The target was a bacterial addiction module antitoxin, with this sequence: MPYDLRVDRQVIKDVGHLDPKIFRQVVTRILELGQNPRPHDSEELKAYRDPKVPGRKGFRADQGEYRVLYTVDEARKVVIVFRVAHRHEVYRVT

The starting design was a 90-residue helical minibinder: HLLTAKQVKRIIVKEFRKEIEKIKKEKDEAVAKYGEKKAQEIFEEALFEAFKVLIKTYSRIMAAAKKNGLSKAAVKDILNDDFDLIDMLN

Co-folded model of the target and the binder:
């Protein structure tokens, strides 16, 4: 079963000025997470602490120089993408 | 002609980008009418709604494509109908 995919309002701002090719690749990556939130190349963010739901796991999926940051709630089948960041800036948003 | 899953995904995101560009143009008009701050709020809300529509429509399109196949025209029609519902009374 596919997951209920949601995006945080901040993601709208994060992707808003990406070049067309990067925008397409990143948005496609986000959409695919709703079907499979743990693709082979995703990575769990071991240090992630969800501010709202204790124990909720965070993940990172890479797309070129960009990182899609998201959470997965297996019990509810929900995926929330909460940030898109350049690899050099991902340290600040996690 | 029926599309591969990869081709369907590419078309979906291309149409979404066109919708984003339309919303950007509408923002420019809103600046003239309401000023910069109000226009920015309207713009961000429209983008968020468009993204939510994209997510739901993507799931439906991919399911339909897997079940029966879809042409390019069919994918574009489904997307544009759903995007037009957001904008229909403005």
């Amino acid at each position: 079963m596919p997951y209920d995919l949601r995006v945080d309002r901040q993601v709208i701002k994060d992707v808003g000025h990406l070049d067309p090719k990067i925008f397409r690749q990143v948005v496609t990556r986000i959409l695919e997470l709703g079907q499979n939130p743990r693709p082979h190349d995703s990575e769990e963010l071991k240090a992630y602490r969800d501010p709202k739901v204790p124990g909720r796991k965070g993940f990172r999926a890479d797309q070129g120089e960009y990182r899609v940051l998201y959470t997965v709630d297996e019990a509810r089948k929900v995926v929330i993408v909460f940030r898109v960041a350049h690899r050099h800036e991902v340290y600040r948003v996690t | 002609h029926l599309l591969t899953a990869k081709q369907v995904k590419r078309i979906i995101v291309k149409e979404f980008r066109k919708e984003i560009e339309k919303i950007k143009k509408e923002k420019d008009e809103a600046v003239a009418k309401y000023g910069e701050k109000k226009a920015q709020e309207i713009f961000e809300e429209a983008l968020f709604e468009a993204f939510k529509v994209l997510i739901k429509t993507y799931s439906r399109i991919m399911a339909a494509a897997k079940k029966n196949g879809l042409s390019k025209a069919a994918v574009k029609d489904i997307l544009n109908d759903d995007f037009d519902l957001i904008d229909m009374l403005n």

The site on the target combined hydrophobic side chains from a strand (Leu5, Val7) and from helices (Ile12, Phe23, Val27, Leu31) with charged ones such as Arg9, Lys13, Arg24 and Glu32. The binder's first helix lay against the target's Phe23, Val27 and their neighbours, while its second covered Leu5, Val7, Ile12 and Leu31. All structures and binding outcomes described here were computed, not measured.

The first step, V13I/I55S, changed the binder's Val13, which rested on the target's Arg24, Val27 and Thr28, and Ile55, which met Leu5 and Val7. Computed binding fell sharply. Ile13 kept only Arg24 and Ser55 only Leu5. A small polar serine probably covered the hydrophobic strand poorly, though either substitution could have been responsible.

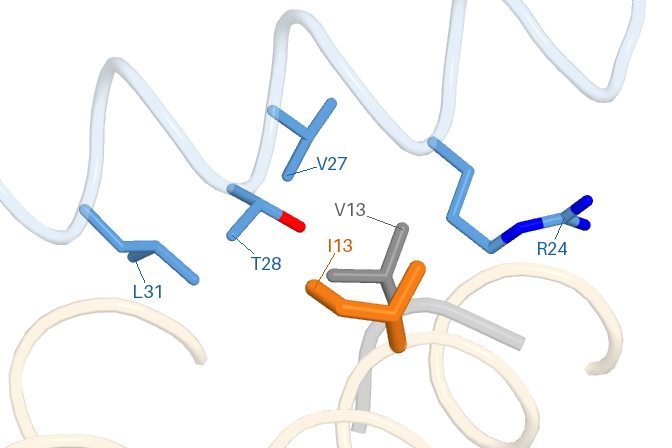
V13I beside the target's Arg24, Val27 and Thr28, with the old side chain gray, the new one orange and target residues blue. These views use one predicted model apiece and draw its polar contacts as dashes; the discussion ignores those that don't recur across predictions.

F48Q/F51I/I55A replaced Phe48, Phe51 and Ile55, which together covered the target's Leu5, Val7, Arg9 and Ile12. Again computed binding dropped steeply. No reliable pose emerged, perhaps because so much hydrophobic surface was removed at once.

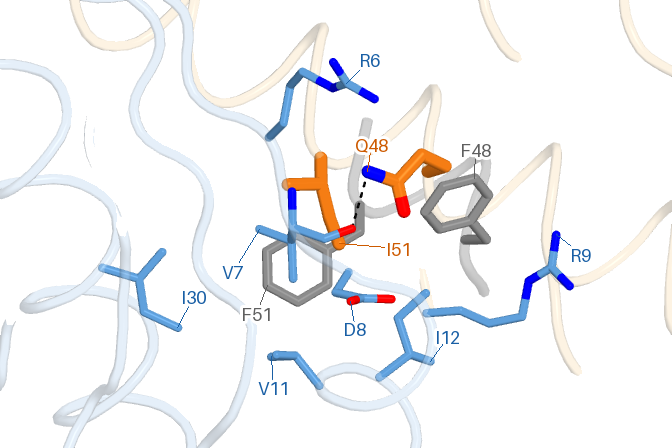
F48Q/F51I near the target's Val7, Arg9 and Ile12.

In K9R/I20E/L54F, the binder's Lys9 had formed a salt bridge with the target's Glu32, Ile20 had grazed Phe23, and Leu54 had leaned on Leu31. Computed binding went far down, and the binder could not be placed with confidence. A charge beside Phe23 or a bulky ring against Leu31 may have fitted badly.

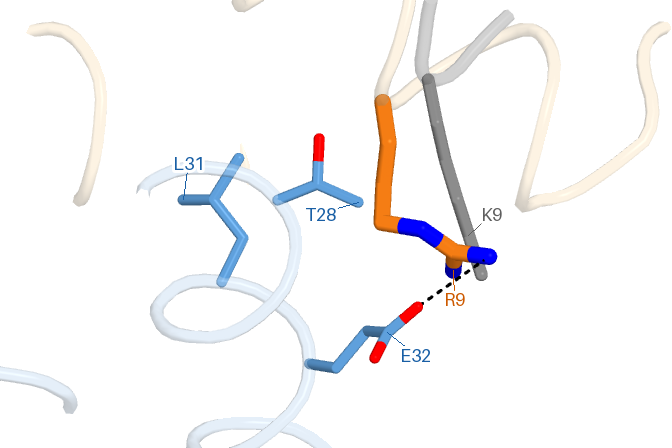
K9R near the target's Thr28, Leu31 and Glu32.

E44W/I55L altered Glu44, which brushed the target's Lys13, and Ile55, over Leu5 and Val7. A large fall in computed binding followed. With the pose uncertain, the bulk of tryptophan could not be separated from leucine's different branching as a cause.

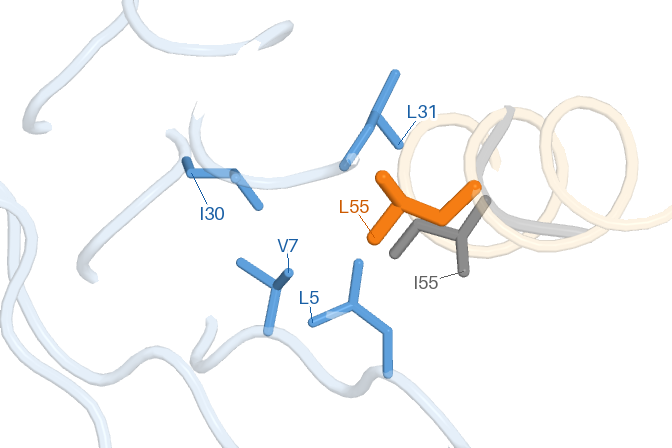
I55L beside the target's Leu5, Val7 and Leu31.

I20L/E44M/F48I changed the binder's Ile20 and Glu44, lightly touching the target's Phe23 and Lys13 respectively, and Phe48, on Val7, Arg9 and Ile12. Computed binding held level. Leu20 settled on Phe23 and Met44 on Ile12 and Lys13, while Ile48 retained only Arg9. Gains and losses may have cancelled, and the starting design remained the best so far.

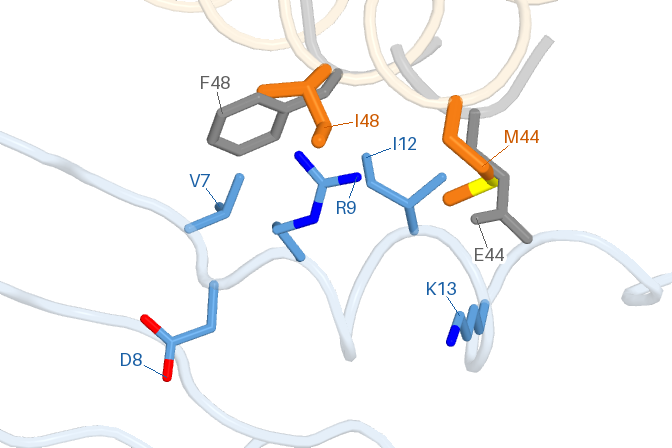
F48I/E44M near the target's Val7, Arg9, Ile12 and Lys13.

K38G/S59R involved a loop lysine and a second-helix serine, neither in steady contact with the target. Computed binding rose greatly, and both substitutions were carried forward. Gly38 made no lasting contact and Arg59 only skimmed the target's Tyr3 and Asp4, but the pose shifted. The binder's Glu44 paired with Lys13, Met62 reached Gln35, and Leu85 of the third helix met Phe23, while the first helix lost contacts. The gain probably came from this repositioning, which glycine's flexibility may have eased, although neither substitution was tested alone.

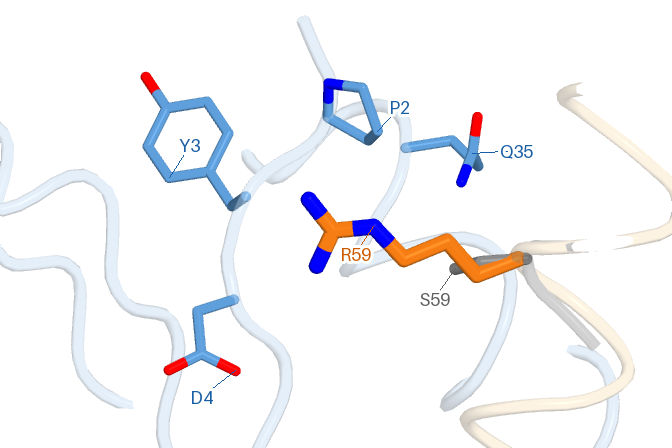
S59R near the target's Tyr3, Asp4 and Gln35.

F51I/R60K/D82L replaced Phe51, by then against the target's Val7, Ile12, Val27 and Ile30, and two residues with no stable target contact. Computed binding went up, making this the best design so far. Ile51 touched only Ile12, and Lys60 and Leu82 stayed clear of the target. However, the binder's Ile55 gained Leu31, and Arg59 rested on Pro2 and hydrogen-bonded to the Tyr3 backbone. A smaller residue at 51 may have let the helix seat better, but the credit belonged to the three together.

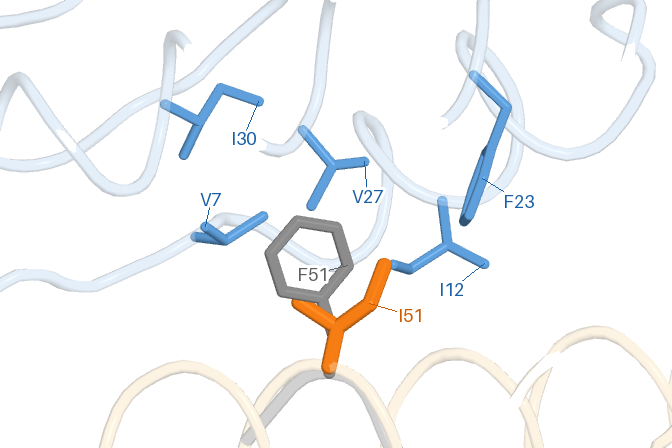
F51I near the target's Val7, Ile12, Val27 and Ile30.

L54Y/R59Y/F83R changed Leu54, on the target's Leu31; Arg59, at Pro2 and Tyr3; and third-helix Phe83, on Phe23, Arg24 and Val27. Computed binding declined steeply. The pose moved, taking Tyr54 to Phe23 and Arg24 and leaving Tyr59 just touching Arg24. Arg83 met Phe23 and hydrogen-bonded to the backbone of Gly16 and Leu18. These contacts apparently could not make up for the second helix losing its hold at Leu5, Lys13 and Leu31.

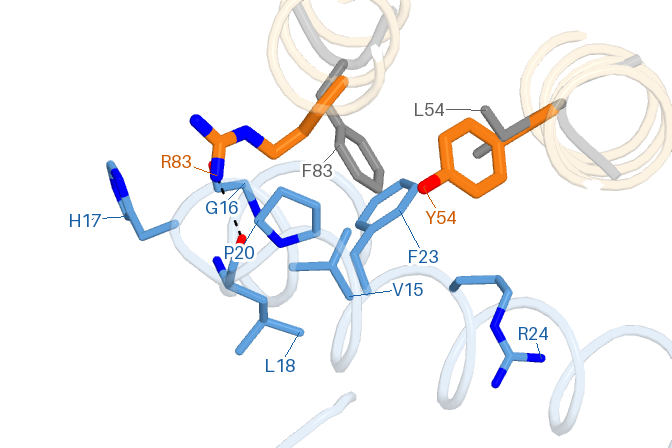
F83R/L54Y near the target's Gly16, Leu18, Phe23 and Arg24, with the old binder laid onto the new pose.

L54W/F83Y enlarged both Leu54, against the target's Leu31, and Phe83, against Phe23, Arg24 and Val27. The result was much lower computed binding. Trp54 reached Val27 and Leu31, and Tyr83 hydrogen-bonded to Thr28 but kept only Arg24 of its former partners. The binder's Leu79 lost Thr28 and Leu31, and Arg59 lost Pro2, suggesting that the added bulk crowded the interface.

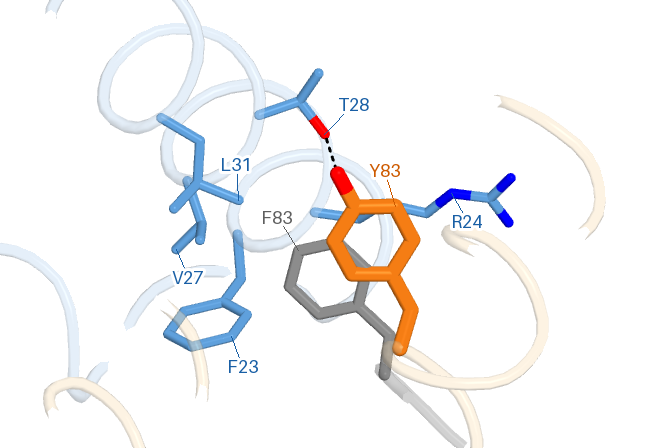
F83Y near the target's Phe23, Arg24, Val27 and Thr28.

Q40N/D84I replaced Gln40, which had no regular partner, and Asp84, which formed a salt bridge with the target's Arg24. Computed binding scarcely moved. Asn40 hydrogen-bonded to the target's His17, which the binder's Phe43 and Glu44 also engaged, possibly offsetting the lost bridge. Ile84 only grazed Arg24.

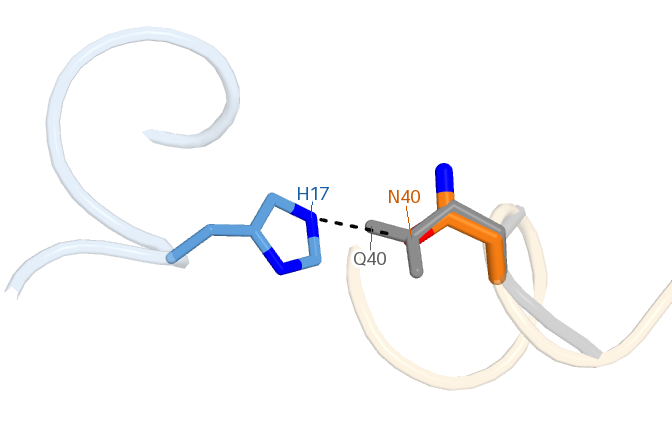
Q40N beside the target's His17.

Q40K/D87F changed the same glutamine along with Asp87, the other acid paired with the target's Arg24. There was no clear change in computed binding. Lys40 found no partner, Phe87 lay on Pro20, Phe23 and Arg24, and the binder's Asn80 hydrogen-bonded to Arg24. Packing and hydrogen bonds seemed to stand in for the charge pair.

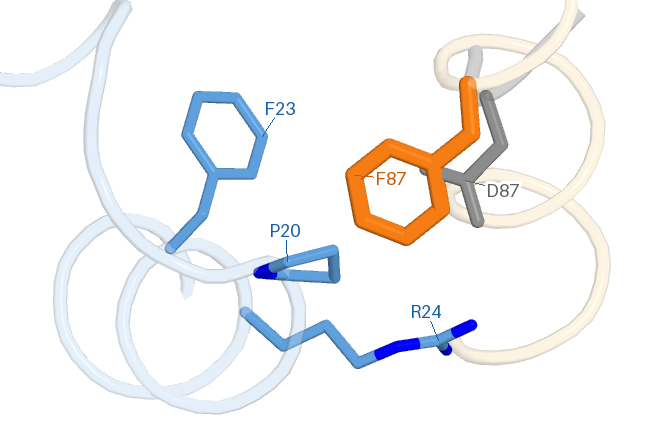
D87F beside the target's Pro20, Phe23 and Arg24.

With I51L/D87H, the residues replaced had touched the target's Ile12 and Arg24, respectively. Computed binding stayed about the same. Leu51 still met Ile12, and His87 rested on Pro20 and Phe23 while hydrogen-bonding to Arg24, so both plausibly filled the old roles.

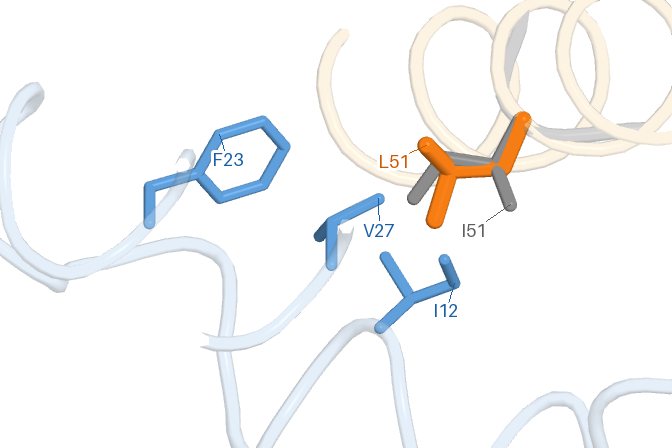
I51L near the target's Ile12, Phe23 and Val27.

E44L/L54I altered Glu44, which lay on the target's Ile12 and paired with Lys13, and Leu54, on Leu31. This left computed binding essentially unchanged. Leu44 kept Ile12 without the salt bridge, and Ile54 kept Leu31. Isoleucine probably suited position 54 because it matches leucine in size, unlike the aromatics tried there.

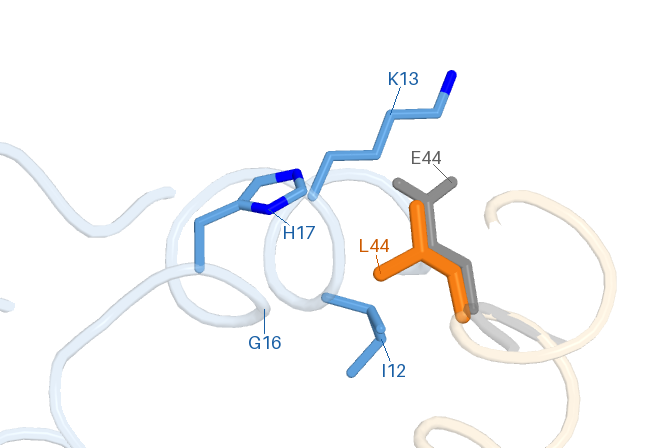
E44L near the target's Ile12, Lys13 and His17.

E45L/L79M/D87E changed Glu45 and Asp87, bridged to the target's Arg9 and Arg24, and Leu79, on Thr28 and Leu31. Computed binding was steady. Glu87 preserved its bridge, while Leu45 barely reached Arg9 and Met79 barely reached Leu31. The weakened contacts may have contributed little, or been balanced by the binder's Tyr58 gaining Gln35.

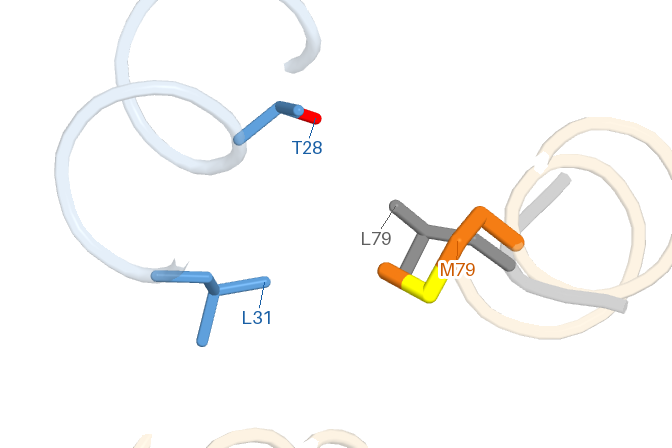
L79M beside the target's Thr28 and Leu31.

I51L/R59P replaced Ile51, on the target's Ile12, and Arg59, at Pro2 and Tyr3. Computed binding went neither up nor down appreciably. Leu51 touched Ile12 and Val27, and Pro59 only brushed Gln35. Although proline often disrupts helices, it was tolerated, suggesting that the arginine's contacts were dispensable in this pose.

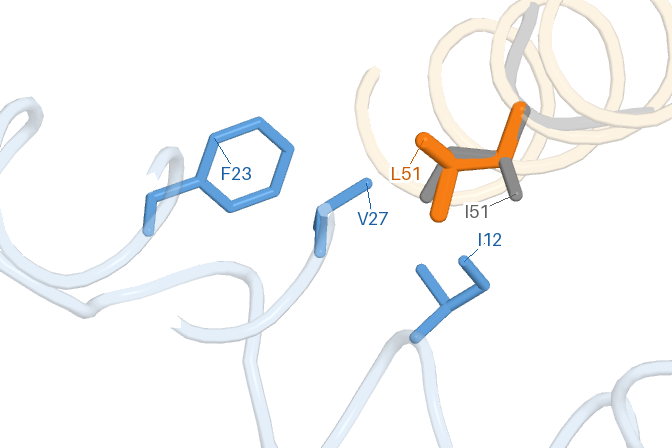
I51L beside the target's Ile12, Phe23 and Val27.

E44M/F83Y revisited Glu44, at the target's Ile12 and Lys13, and Phe83, at Phe23, Arg24 and Val27. Little happened to computed binding. Met44 spread over Ile12, Gly16 and His17. Tyr83 kept the phenylalanine's packing and added hydrogen bonds to Thr28 and the nearby backbone, with no net benefit. Its acceptance here pointed to Trp54 as the likelier cause of the fall with L54W/F83Y.

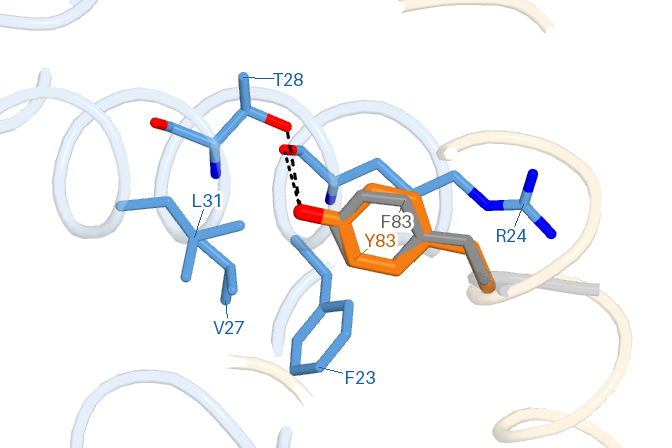
F83Y beside the target's Phe23, Arg24, Val27 and Thr28.

E45Q/R59I changed Glu45, paired with the target's Arg9, and Arg59, against Pro2 and Tyr3. Computed binding remained much as before. Gln45 hydrogen-bonded to Arg9, and Ile59 lightly touched Pro2 and Gln35, so neither charge appeared essential.

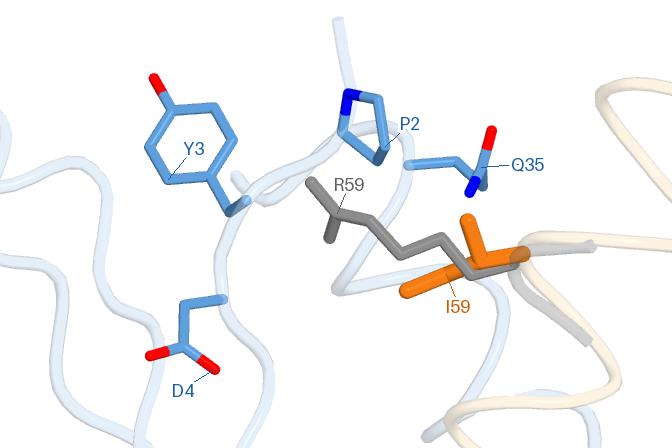
R59I near the target's Pro2, Tyr3 and Gln35.

The best design overall carried K38G/F51I/S59R/R60K/D82L. Its computed binding was far above that of the start, and its confidently predicted interface was built on the second and third helices. Its sequence was: HLLTAKQVKRIIVKEFRKEIEKIKKEKDEAVAKYGEKGAQEIFEEALFEAIKVLIKTYRKIMAAAKKNGLSKAAVKDILNDLFDLIDMLN

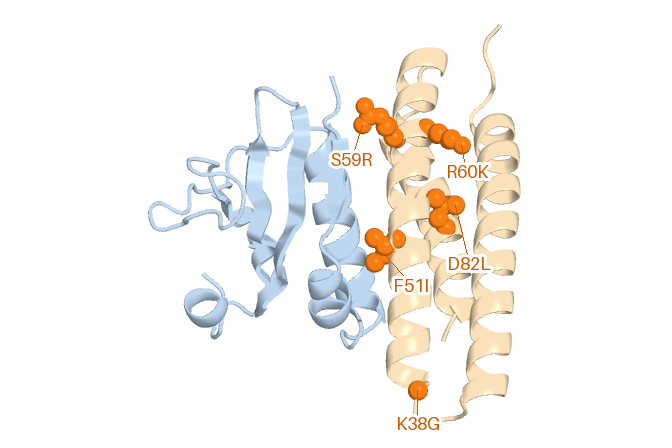
The final complex, with the target pale blue, the binder pale orange and side chains that differ from the start shown as orange spheres.

The predictions favored a continuous hydrophobic face on the binder. Leu47, Phe48 and a medium aliphatic residue at 51 covered the target's Ile12; Leu54, Ile55 and Tyr58 gathered around its Leu31, with Ile55 also on Leu5; and phenylalanine or tyrosine at 83 lay across its Phe23, Arg24 and Val27. Around this core, acids at binder positions 44, 45, 84 and 87 complemented the target's Lys13, Arg9 and Arg24, but each could be replaced at little predicted cost, as could Arg59. The predictions argued against aromatics at 54, against replacing Ile55 and perhaps against arginine at 83, although all of these were tested alongside other substitutions. Extra contacts at the rim brought no clear predicted gain, and the largest rise came with a change in how the whole binder sat on the target.